# Minibinder mutants against PorT

The target was the PorT protein of Ichthyobacterium seriolicida.

Target sequence: MAQRKTPQNMPYFDFQTYHFGYYLGLNYYDFKIVPSEDDLSESGRIQIETDPTIGFDIGLLIDYRLHEFLNLRLEPGVSYTQKGFKYDKEILIKYAKLNTNVKSTDDTSRQVGLVFLNIPLILKFSSFRINNFRPYITCGISYTHNFISGENSLHDNFDNVFRVKAKDLKYEFGFGVDFYMPYFKFSLITKGIFGIFDSLVKDNPQKGRSPWTDPIESLHTRAWKVILVFE

Starting binder sequence: HKLTKEDKIMMKINLMFHKIMIKLMKLILEFMDEQEKKQVNVIKKKGNGDEDGEEEIKKIKKKMKKEKKILKIFLKIFEIMEIKKKQ

Backbone model:
């Protein structure tokens, strides 16, 4: 057997029972809008568009080794994002005719869900280690709490507040690669995240027909992330 | 152990990311302060400082204080981690 001269960095890192790390990444949060059949648009065309932007994620992780190729992770963190809705001016004009509380000159945009606490519980399935890198996939579920939800607010879109539910469960899948440095492990992972629960909070029906929520049957979070992990 | 130039670069990048994480957490906390002000202003525009309006403002401030405390815990952890990396 020929001897090799290039030893692996941290050859015992993966045998740790548990370890800690942190992460920083970019996110792209969006909503899947399911239009209401009670929508005024005859064509079935949604007169509401999402306006997602790029945000960031930061957090910590706790990793527990379950098996040689399997780890359990808890990844508590915070997401900052600026996502919203853009409305066609015509929907405001139509609803102003139906409801005197709607002004055709109202702002055609709303901002939603800007700061989230995330608590993902993740299974990490790794390949065998190839010198100083190790590909892996992840799957899991996460609990999220939206700090800017407005769910229990008495003020709604008639007061320029788009309410969403504060709590959601999401499932997520990821693909990443571990890179082993002499004194730490670095990883790049991409993730897809999918909200399970409907996040929509309907505007108060006592204020009449709402152009902001009446056209929407349900809202579900859809997000993409690219994360740098240090462990 | 000998550190290569590549190893030293990666360690500097790691420290830079700690600094970025701290700055971003501070940005989030500033944003939470701005959101608190906006929510209070909505109540003040609709109300007149009656008992119902004051109670709603108290609830918002209590909620925001609790949420900022959680965010400050993250910030403190990242600041402690940065200090240990410099040593």
């Amino acid at each position: 057997m020929a001897q090799r001269k290039t030893p692996q960095n941290m050859p015992y890192f993966d045998f740790q029972t548990y370890h800690f790390g942190y992460y920083l990444g970019l996110n792209y949060y969006d909503f899947k809008i399911v239009p209401s059949e009670d929508d005024l648009s005859e064509s079935g065309r949604i007169q509401i568009e999402t306006d997602p932007t790029i945000g960031f994620d930061i957090g910590l992780l706790i990793d527990y080794r379950l098996h040689e190729f399997l780890n359990l992770r808890l990844e508590p963190g915070v997401s900052y994002t600026q996502k919203g809705f853009k409305y066609d001016k015509e929907i405001l004009i139509k609803y102003a005719k139906l409801n005197t509380n709607v002004k055709s000159t109202d702002d055609t945009s709303r901002q939603v869900g800007l700061v989230f606490l995330n608590i993902p519980l993740i299974l990490k399935f790794s390949s065998f280690r190839i010198n100083n890198f190790r590909p892996y996939i992840t799957c899991g579920i996460s609990y999220t709490h939206n700090f800017i939800s407005g769910e229990n607010s008495l003020h709604d879109n008639f007061d320029n507040v788009f309410r969403v539910k504060a709590k959601d469960l999401k499932y997520e899948f990821g693909f990443g690669v571990d890179f082993y440095m002499p004194y730490f492990k670095f990883s790049l992972i991409t993730k897809g995240i999918f909200g399970i629960f409907d996040s929509l909070v309907k505007d108060n029906p006592q204020k009449g027909r709402s152009p902001w929520t009446d056209p929407i049957e349900s809202l579900h979070t859809r997000a993409w992330k690219v994360i740098l992990v240090f462990e | 152990h000998k550190l290569t130039k590549e190893d030293k670069i990666m360690m500097k990048i790691n420290l830079m990311f700690h600094k970025i994480m701290i700055k971003l957490m501070k940005l989030i906390l500033e944003f939470m302060d701005e959101q608190e002000k906006k929510q209070v202003n909505v109540i003040k525009k609709k109300g007149n400082g009656d008992e119902d309006g004051e109670e709603e403002i108290k609830k918002i401030k209590k909620k925001m204080k609790k949420e900022k405390k959680i965010l400050k815990i993250f910030l403190k952890i990242f600041e402690i981690m940065e200090i240990k990396k410099k040593q």

None of these binders was made or assayed, so every structure and binding effect described here is a prediction.

Mutant 1. Leu71→Tyr gave much lower predicted affinity than the starting design, which remained the parent. The binder's Leu71, in helix 2, had rested against target Val78 and Phe147. The mutant could not be placed reliably on the target, so its contacts were unknown. A large ring with a polar hydroxyl may have fitted this nonpolar site poorly.

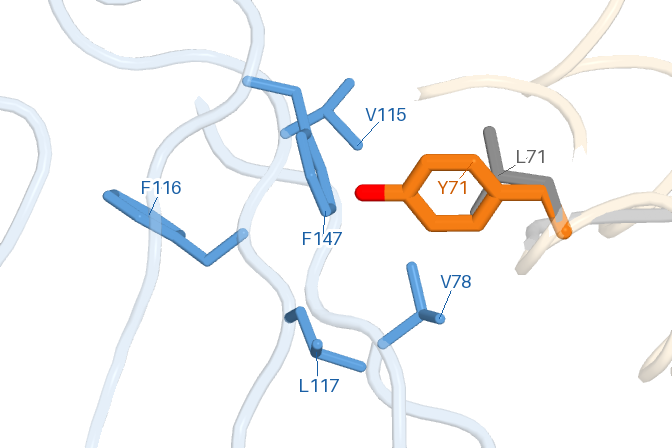
Leu71→Tyr near target Val78, Val115, Phe116, Leu117 and Phe147, with the old side chain gray, the new one orange and target residues blue. The close-ups each come from a single predicted structure, whose polar contacts are dashed; the text counts only contacts that most of the models share.

Mutant 2. His1→Phe + Met21→Ile + Glu56→Gly + Glu67→Leu lowered predicted affinity sharply and was dropped. Ile21, in helix 1, kept methionine's contacts with target Tyr22 and Leu24 and added Ile58, while Leu67 still lay against target Phe147. Position 1 stayed free, and Gly56 lost a faint touch on target Leu154 and His155. These shifts did not explain the loss, though glycine may have destabilized helix 2.

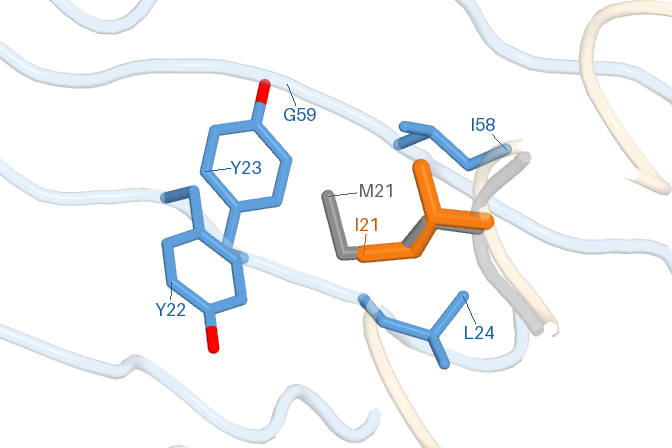
Met21→Ile with target Tyr22, Tyr23, Leu24, Ile58 and Gly59.

Mutant 3. With Leu71→Met, predicted affinity was far lower, and the parent stayed. Methionine met target Val78 and Phe147 just as leucine had, so the contacts offered no explanation. Since even this nonpolar replacement fared badly, the site probably favored leucine's compact, branched shape.

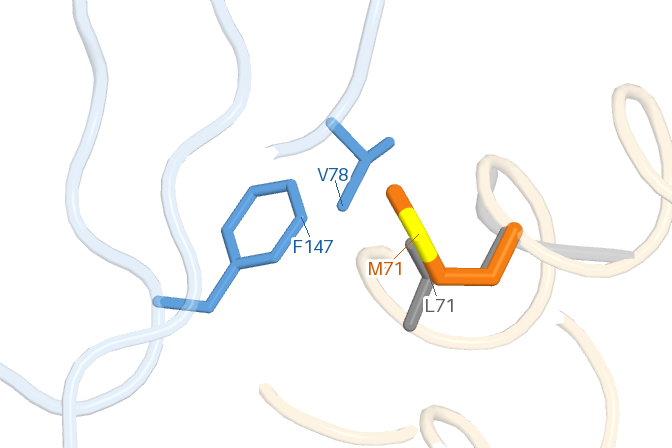
Leu71→Met with target Val78 and Phe147.

Mutant 4. Asn14→Glu + Met32→Leu + Phe74→Tyr + Phe78→Tyr was set aside with much lower predicted affinity. Phe74, in helix 2, had covered target Leu60, Pro76, Gly77, Val78 and Leu117; tyrosine lost both leucines. Tyr78 gained a hydrogen bond to the backbone of target Gly59, Glu14 kept the one to target Tyr22, and Leu32 retained methionine's partners. A hydroxyl on the nonpolar patch under position 74 was a plausible cost, but was not tested alone.

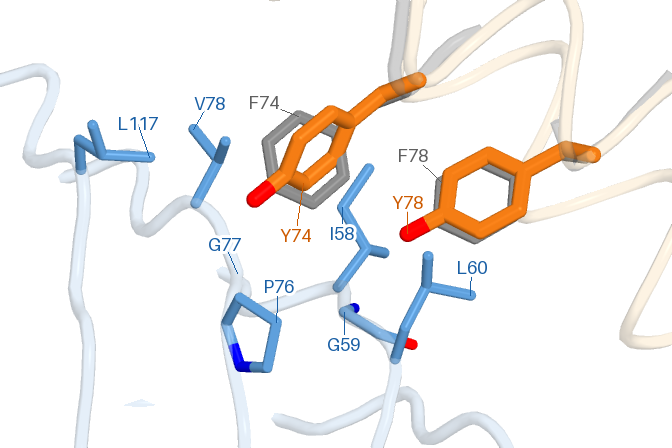
Phe74→Tyr and Phe78→Tyr with target Ile58, Gly59, Leu60, Pro76, Gly77, Val78 and Leu117.

Mutant 5. Predicted affinity was lower for Leu27→Ile + Phe31→Trp, and neither helix 1 mutation was kept. Leu27 had leaned on target Phe56, whereas isoleucine, which branches closer to the backbone, made no lasting contact. Trp31 met the same target residues as phenylalanine: Tyr80, Val115 and Ile148. The larger ring thus found no new partner to offset the apparent loss at position 27.

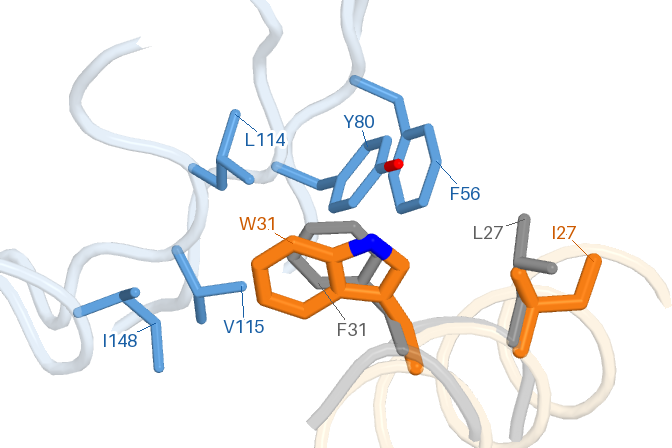
Leu27→Ile and Phe31→Trp with target Phe56, Tyr80, Leu114, Val115 and Ile148.

Mutant 6. Phe17→Ile + Phe74→Val produced a large fall in predicted affinity and was discarded. In helix 1, Phe17 had spanned target Leu24, Leu228 and Phe230, but isoleucine reached only Phe230. Val74 lost all steady contact with the target. Both replacements were hydrophobic, which suggested that at least one of these sites also needed the reach of a broad ring.

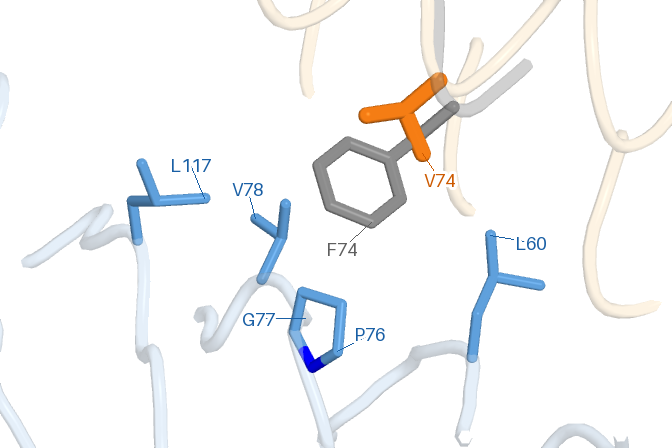
Phe74→Val with target Leu60, Pro76, Gly77, Val78 and Leu117.

Mutant 7. Met10→Leu + Lys46→Thr left predicted affinity about the same and did not replace the parent. In helix 1, Met10 had packed against target Phe184, which leucine only grazed. Thr46 stayed beside target His155 but lost lysine's salt bridge to Asp159. That ion pair seemed to contribute little, as is common when water competes for the charges.

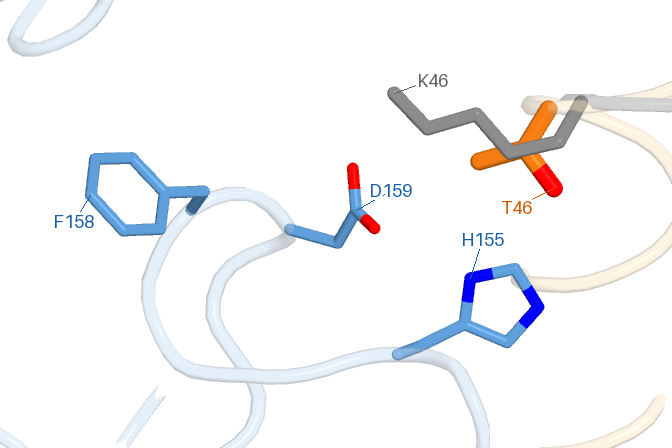
Lys46→Thr with target His155, Phe158 and Asp159.

Mutant 8. Predicted affinity dropped steeply with Met10→Phe + Lys46→Tyr + Glu67→Gln + Phe74→His, so the parent was retained. No dependable binding arrangement emerged. The original side chains had touched target Phe184, the His155 and Asp159 loop, Phe147 and the patch around Val78, respectively. A polar histidine on that last patch was a reasonable suspect, though any of the mutations could have contributed.

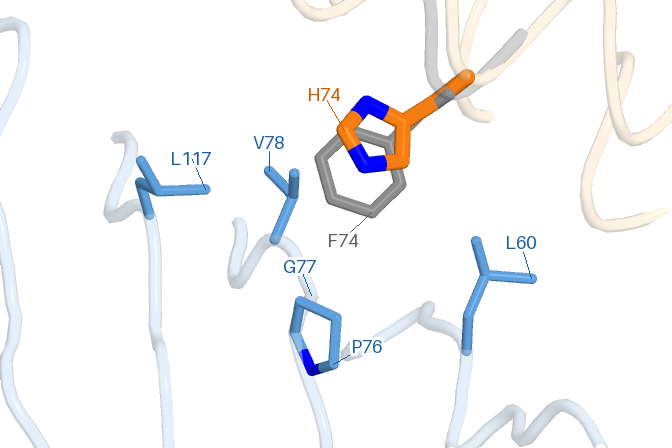
Phe74→His, laid onto the parent's pose, with target Leu60, Pro76, Gly77, Val78 and Leu117.

Mutant 9. Leu24→Lys + Val42→Met raised predicted affinity and became the parent. Both sites lay in helix 1. The binder's Leu24 had touched target Phe56 and Ile58; lysine kept only Phe56, presumably using its hydrocarbon stem while its charge faced outward. Position 42 moved from target His155 to Val161, giving the longer methionine a nonpolar partner. The mutations' separate effects were unresolved.

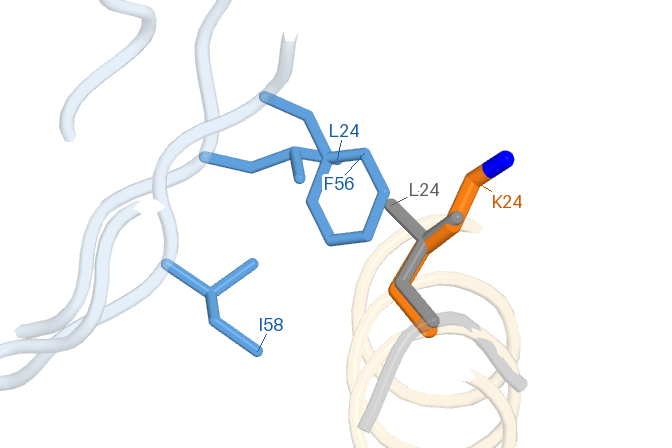
Binder Leu24→Lys with target Leu24, Phe56 and Ile58.

Mutant 10. Predicted affinity was higher with His18→Tyr, which was carried forward. In helix 1, histidine had both packed against target Tyr22 and hydrogen-bonded to it; tyrosine kept only the packing. Nearby, binder Met21 gained target Ile58, while binder Ile20 slipped off target Leu24. This lone mutation suggested that a larger aromatic face was worth more here than the hydrogen bond.

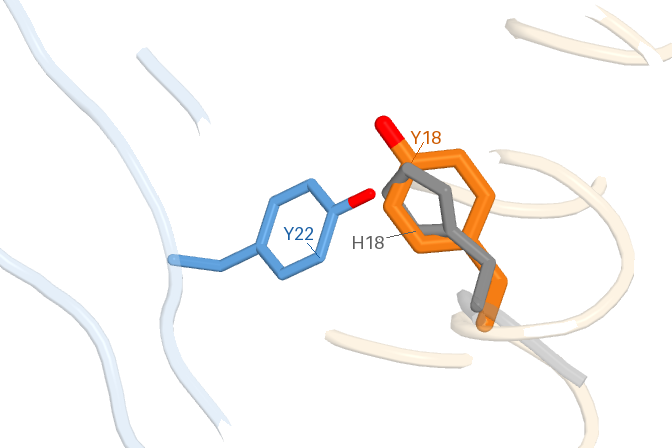
His18→Tyr with target Tyr22.

Mutant 11. Leu3→Met + Asn14→His + Ile28→Val + Glu67→Tyr had higher predicted affinity, and all were adopted into the parent. His14, in helix 1, kept asparagine's hydrogen bond to target Tyr22 and added packing against Tyr22, Phe184 and Phe230. Tyr67, in helix 2, retained target Phe147 and gained packing and a hydrogen bond with His145; binder Ile70 also reached Phe147. Val28 preserved the contacts with target Phe56, Tyr80 and Val115, and position 3 remained free. The new rings, each able to pack and hydrogen-bond, were likely contributors, but neither was isolated.

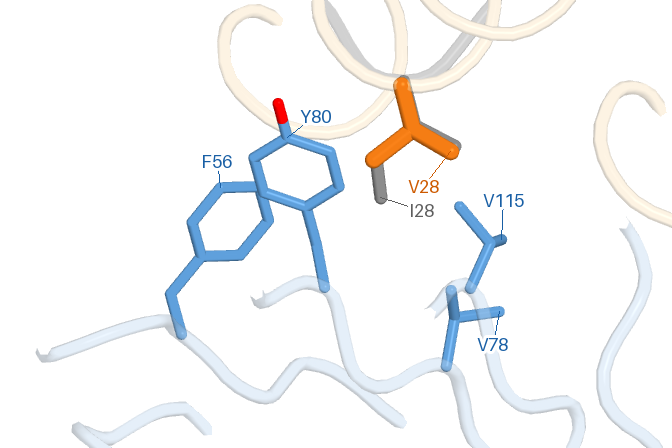
Ile28→Val with target Phe56, Val78, Tyr80 and Val115.

Mutant 12. For His14→Phe + Ile20→Val + Phe31→Glu + Ile70→Leu, predicted affinity was far lower, and the parent stood. The model found no convincing placement. Phenylalanine could not supply His14's hydrogen bond to target Tyr22, and glutamate put a charge where Phe31 had met target Tyr80, Val115 and Ile148. Either seemed more disruptive than the conservative swaps at position 20, which had skimmed target Leu24, and position 70, beside target Leu117 and Phe147.

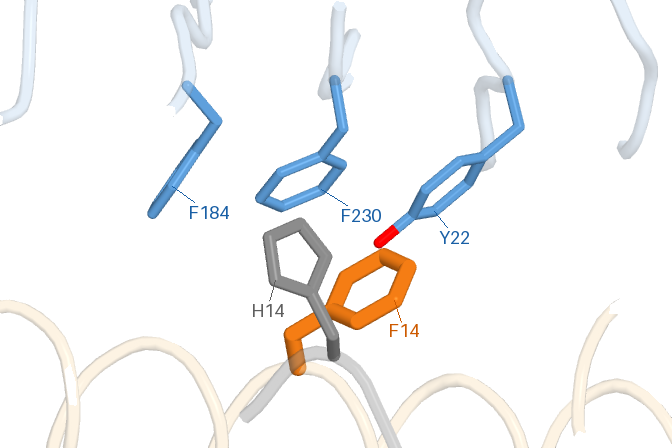
His14→Phe, laid onto the parent's pose, with target Tyr22, Phe184 and Phe230.

Mutant 13. Tyr18→Arg + Met42→Phe + Ile43→Leu + Phe74→Leu showed much lower predicted affinity and went no further. Leu74 only brushed target Leu60 and Val78, giving up phenylalanine's packing on Pro76, Gly77, Val78 and Leu117. Arg18 added a hydrogen bond to target Tyr22, Phe42 kept target His155 but lost Val161, and position 43 stayed marginal. Every mutant lacking Phe74 had fared badly, which pointed to that ring, although other mutations were always present.

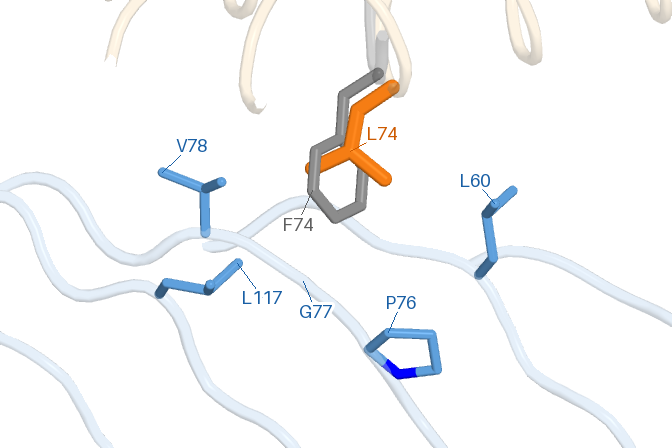
Phe74→Leu with target Leu60, Pro76, Gly77, Val78 and Leu117.

Mutant 14. Asp7→Tyr + Met10→Ala + Lys24→Met + Phe78→Leu made little difference to predicted affinity and was not adopted. Tyr7 and Ala10 kept target Tyr183 and Phe184, respectively. Met24 added target Ile58 to Phe56, and binder Met3 formed a backbone hydrogen bond to target Tyr183. Leu78, however, lost phenylalanine's hold on target Ile58 and Leu60. Gains and losses may have cancelled.

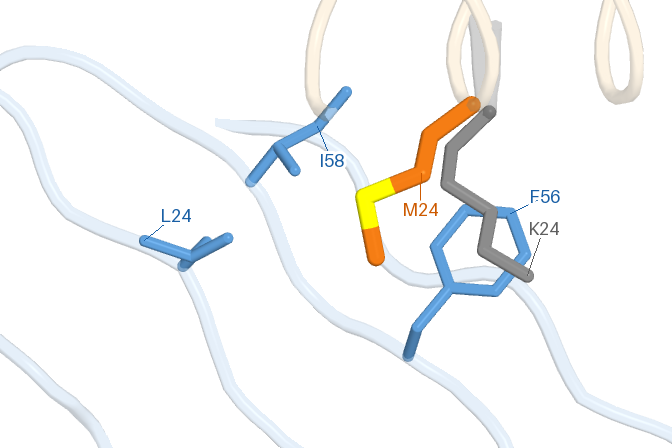
Lys24→Met with target Leu24, Phe56 and Ile58.

Mutant 15. Lower predicted affinity followed Leu27→Ser + Met81→Val, leaving the parent in place. Leu27 had packed against target Phe56 and Tyr80, but the small, polar serine scarcely reached Phe56. Met81, late in helix 2, had bridged target Tyr22 and Leu60, and valine held neither. Both sites appeared to need longer nonpolar side chains, though the cost could not be divided between them.

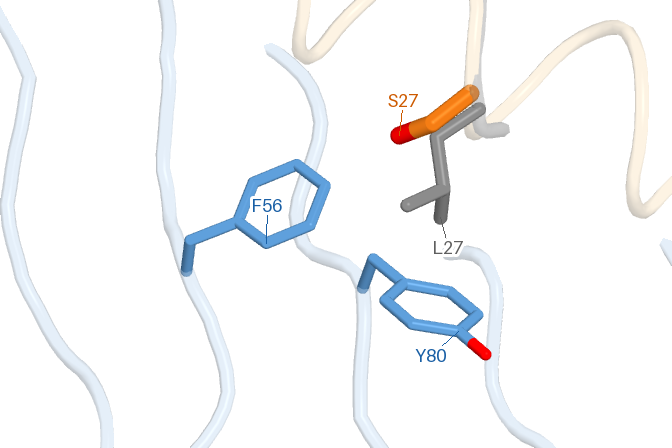
Leu27→Ser with target Phe56 and Tyr80.

Mutant 16. Lys24→Trp + Ile77→Phe came out lower in predicted affinity and was not kept. Trp24 added target Leu24 and Ile58 to lysine's Phe56 contact, while Phe77 met target Leu60 as isoleucine had. Meanwhile binder Leu27 lost target Tyr80, and binder Met81 lost target Tyr22 and Leu60. The bulky rings may have gained their places by displacing useful neighbors.

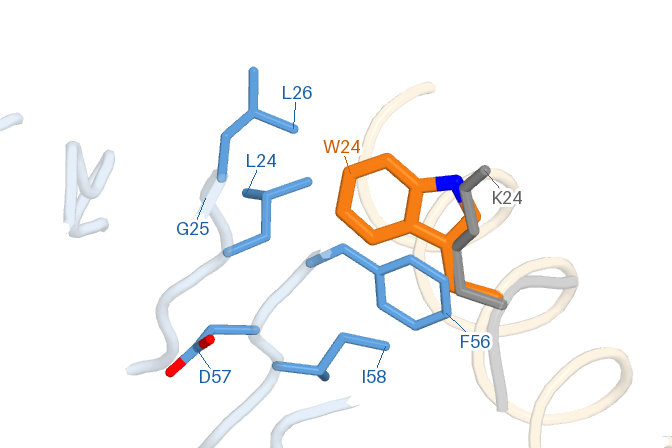
Lys24→Trp with target Leu24, Gly25, Leu26, Phe56, Asp57 and Ile58.

Mutant 17. Predicted affinity was essentially unchanged by Met10→Leu, and the parent kept its methionine. Leucine packed against target Phe184 as methionine had. Together with mutants 7 and 14, this suggested that position 10 tolerated small or medium nonpolar side chains.

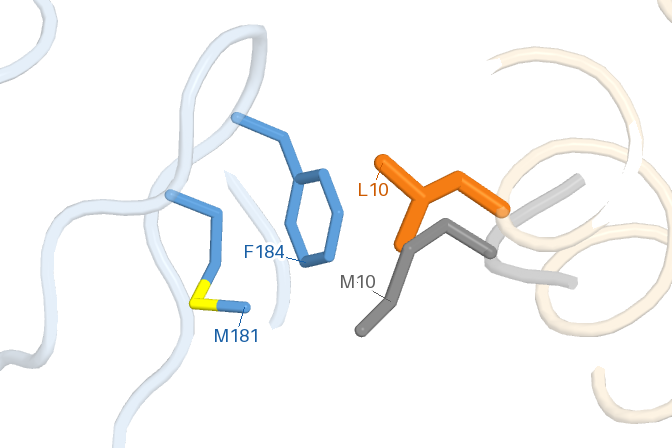
Met10→Leu with target Met181 and Phe184.

Mutant 18. Tyr67→Trp + Leu71→Phe reduced predicted affinity and was dropped. Trp67 still packed against target His145 and Phe147 but lacked tyrosine's hydrogen bond to His145. Phe71 added target Val115 to leucine's Val78 and Phe147, while binder Val28 and Met32 both lost Val115, and Met32 also lost target Ile148. Crowding of helix 1, the missing hydrogen bond or both could have been responsible.

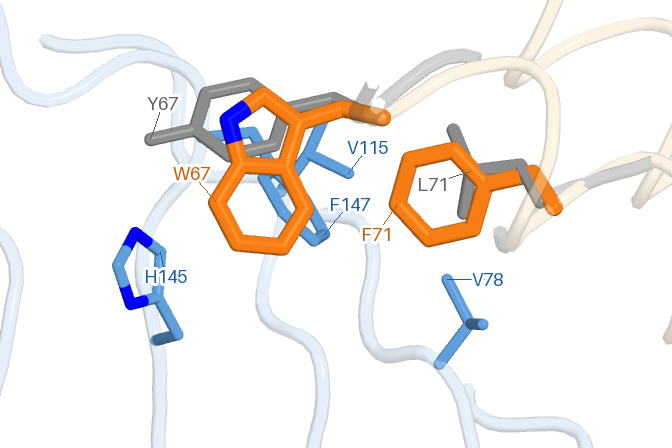
Tyr67→Trp and Leu71→Phe with target Val78, Val115, His145 and Phe147.

The best design was mutant 11, with a confidently modelled interface and much higher predicted affinity than the start. It carried Leu3→Met + Asn14→His + His18→Tyr + Leu24→Lys + Ile28→Val + Val42→Met + Glu67→Tyr.

Final binder sequence: HKMTKEDKIMMKIHLMFYKIMIKKMKLVLEFMDEQEKKQVNMIKKKGNGDEDGEEEIKKIKKKMKKYKKILKIFLKIFEIMEIKKKQ

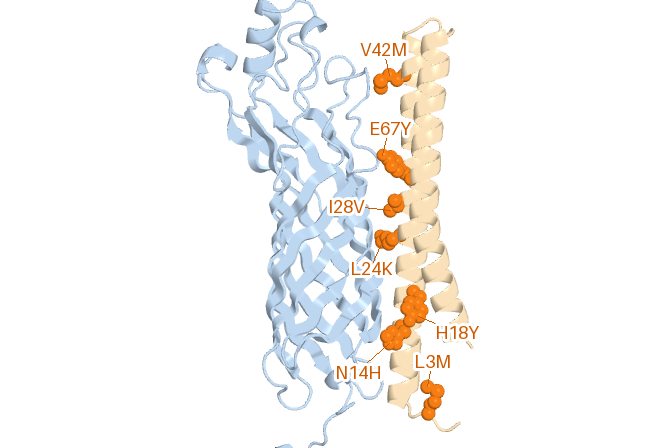
The final complex, with the target pale blue, the binder pale orange and side chains that differ from the start as orange spheres.

Overall, the predictions favored closely fitted nonpolar side chains across the target's strands. In binder helix 2, that meant leucine at 71 against target Val78 and Phe147, phenylalanine at 74 over target Pro76 to Val78 and Leu117, and methionine at 81 reaching target Tyr22 and Leu60. In helix 1, it meant phenylalanine at 17 by target Leu228 and Phe230, leucine at 27 on target Phe56, and phenylalanine at 31 by target Tyr80 and Ile148.

Rings with polar groups were favored beside the target's own: binder His14 and Tyr18 at target Tyr22, and binder Tyr67 at target His145. Binder Lys24 and Met42 were favored as a pair, while position 10 and the Lys46 salt bridge seemed forgiving. Only the preferences at 18 and 71 and the tolerance at 10 rested on single mutations. The predictions argued against replacing Leu71, putting smaller or more polar residues at 74, shortening the other nonpolar anchors, and adding bulk that displaced neighboring contacts.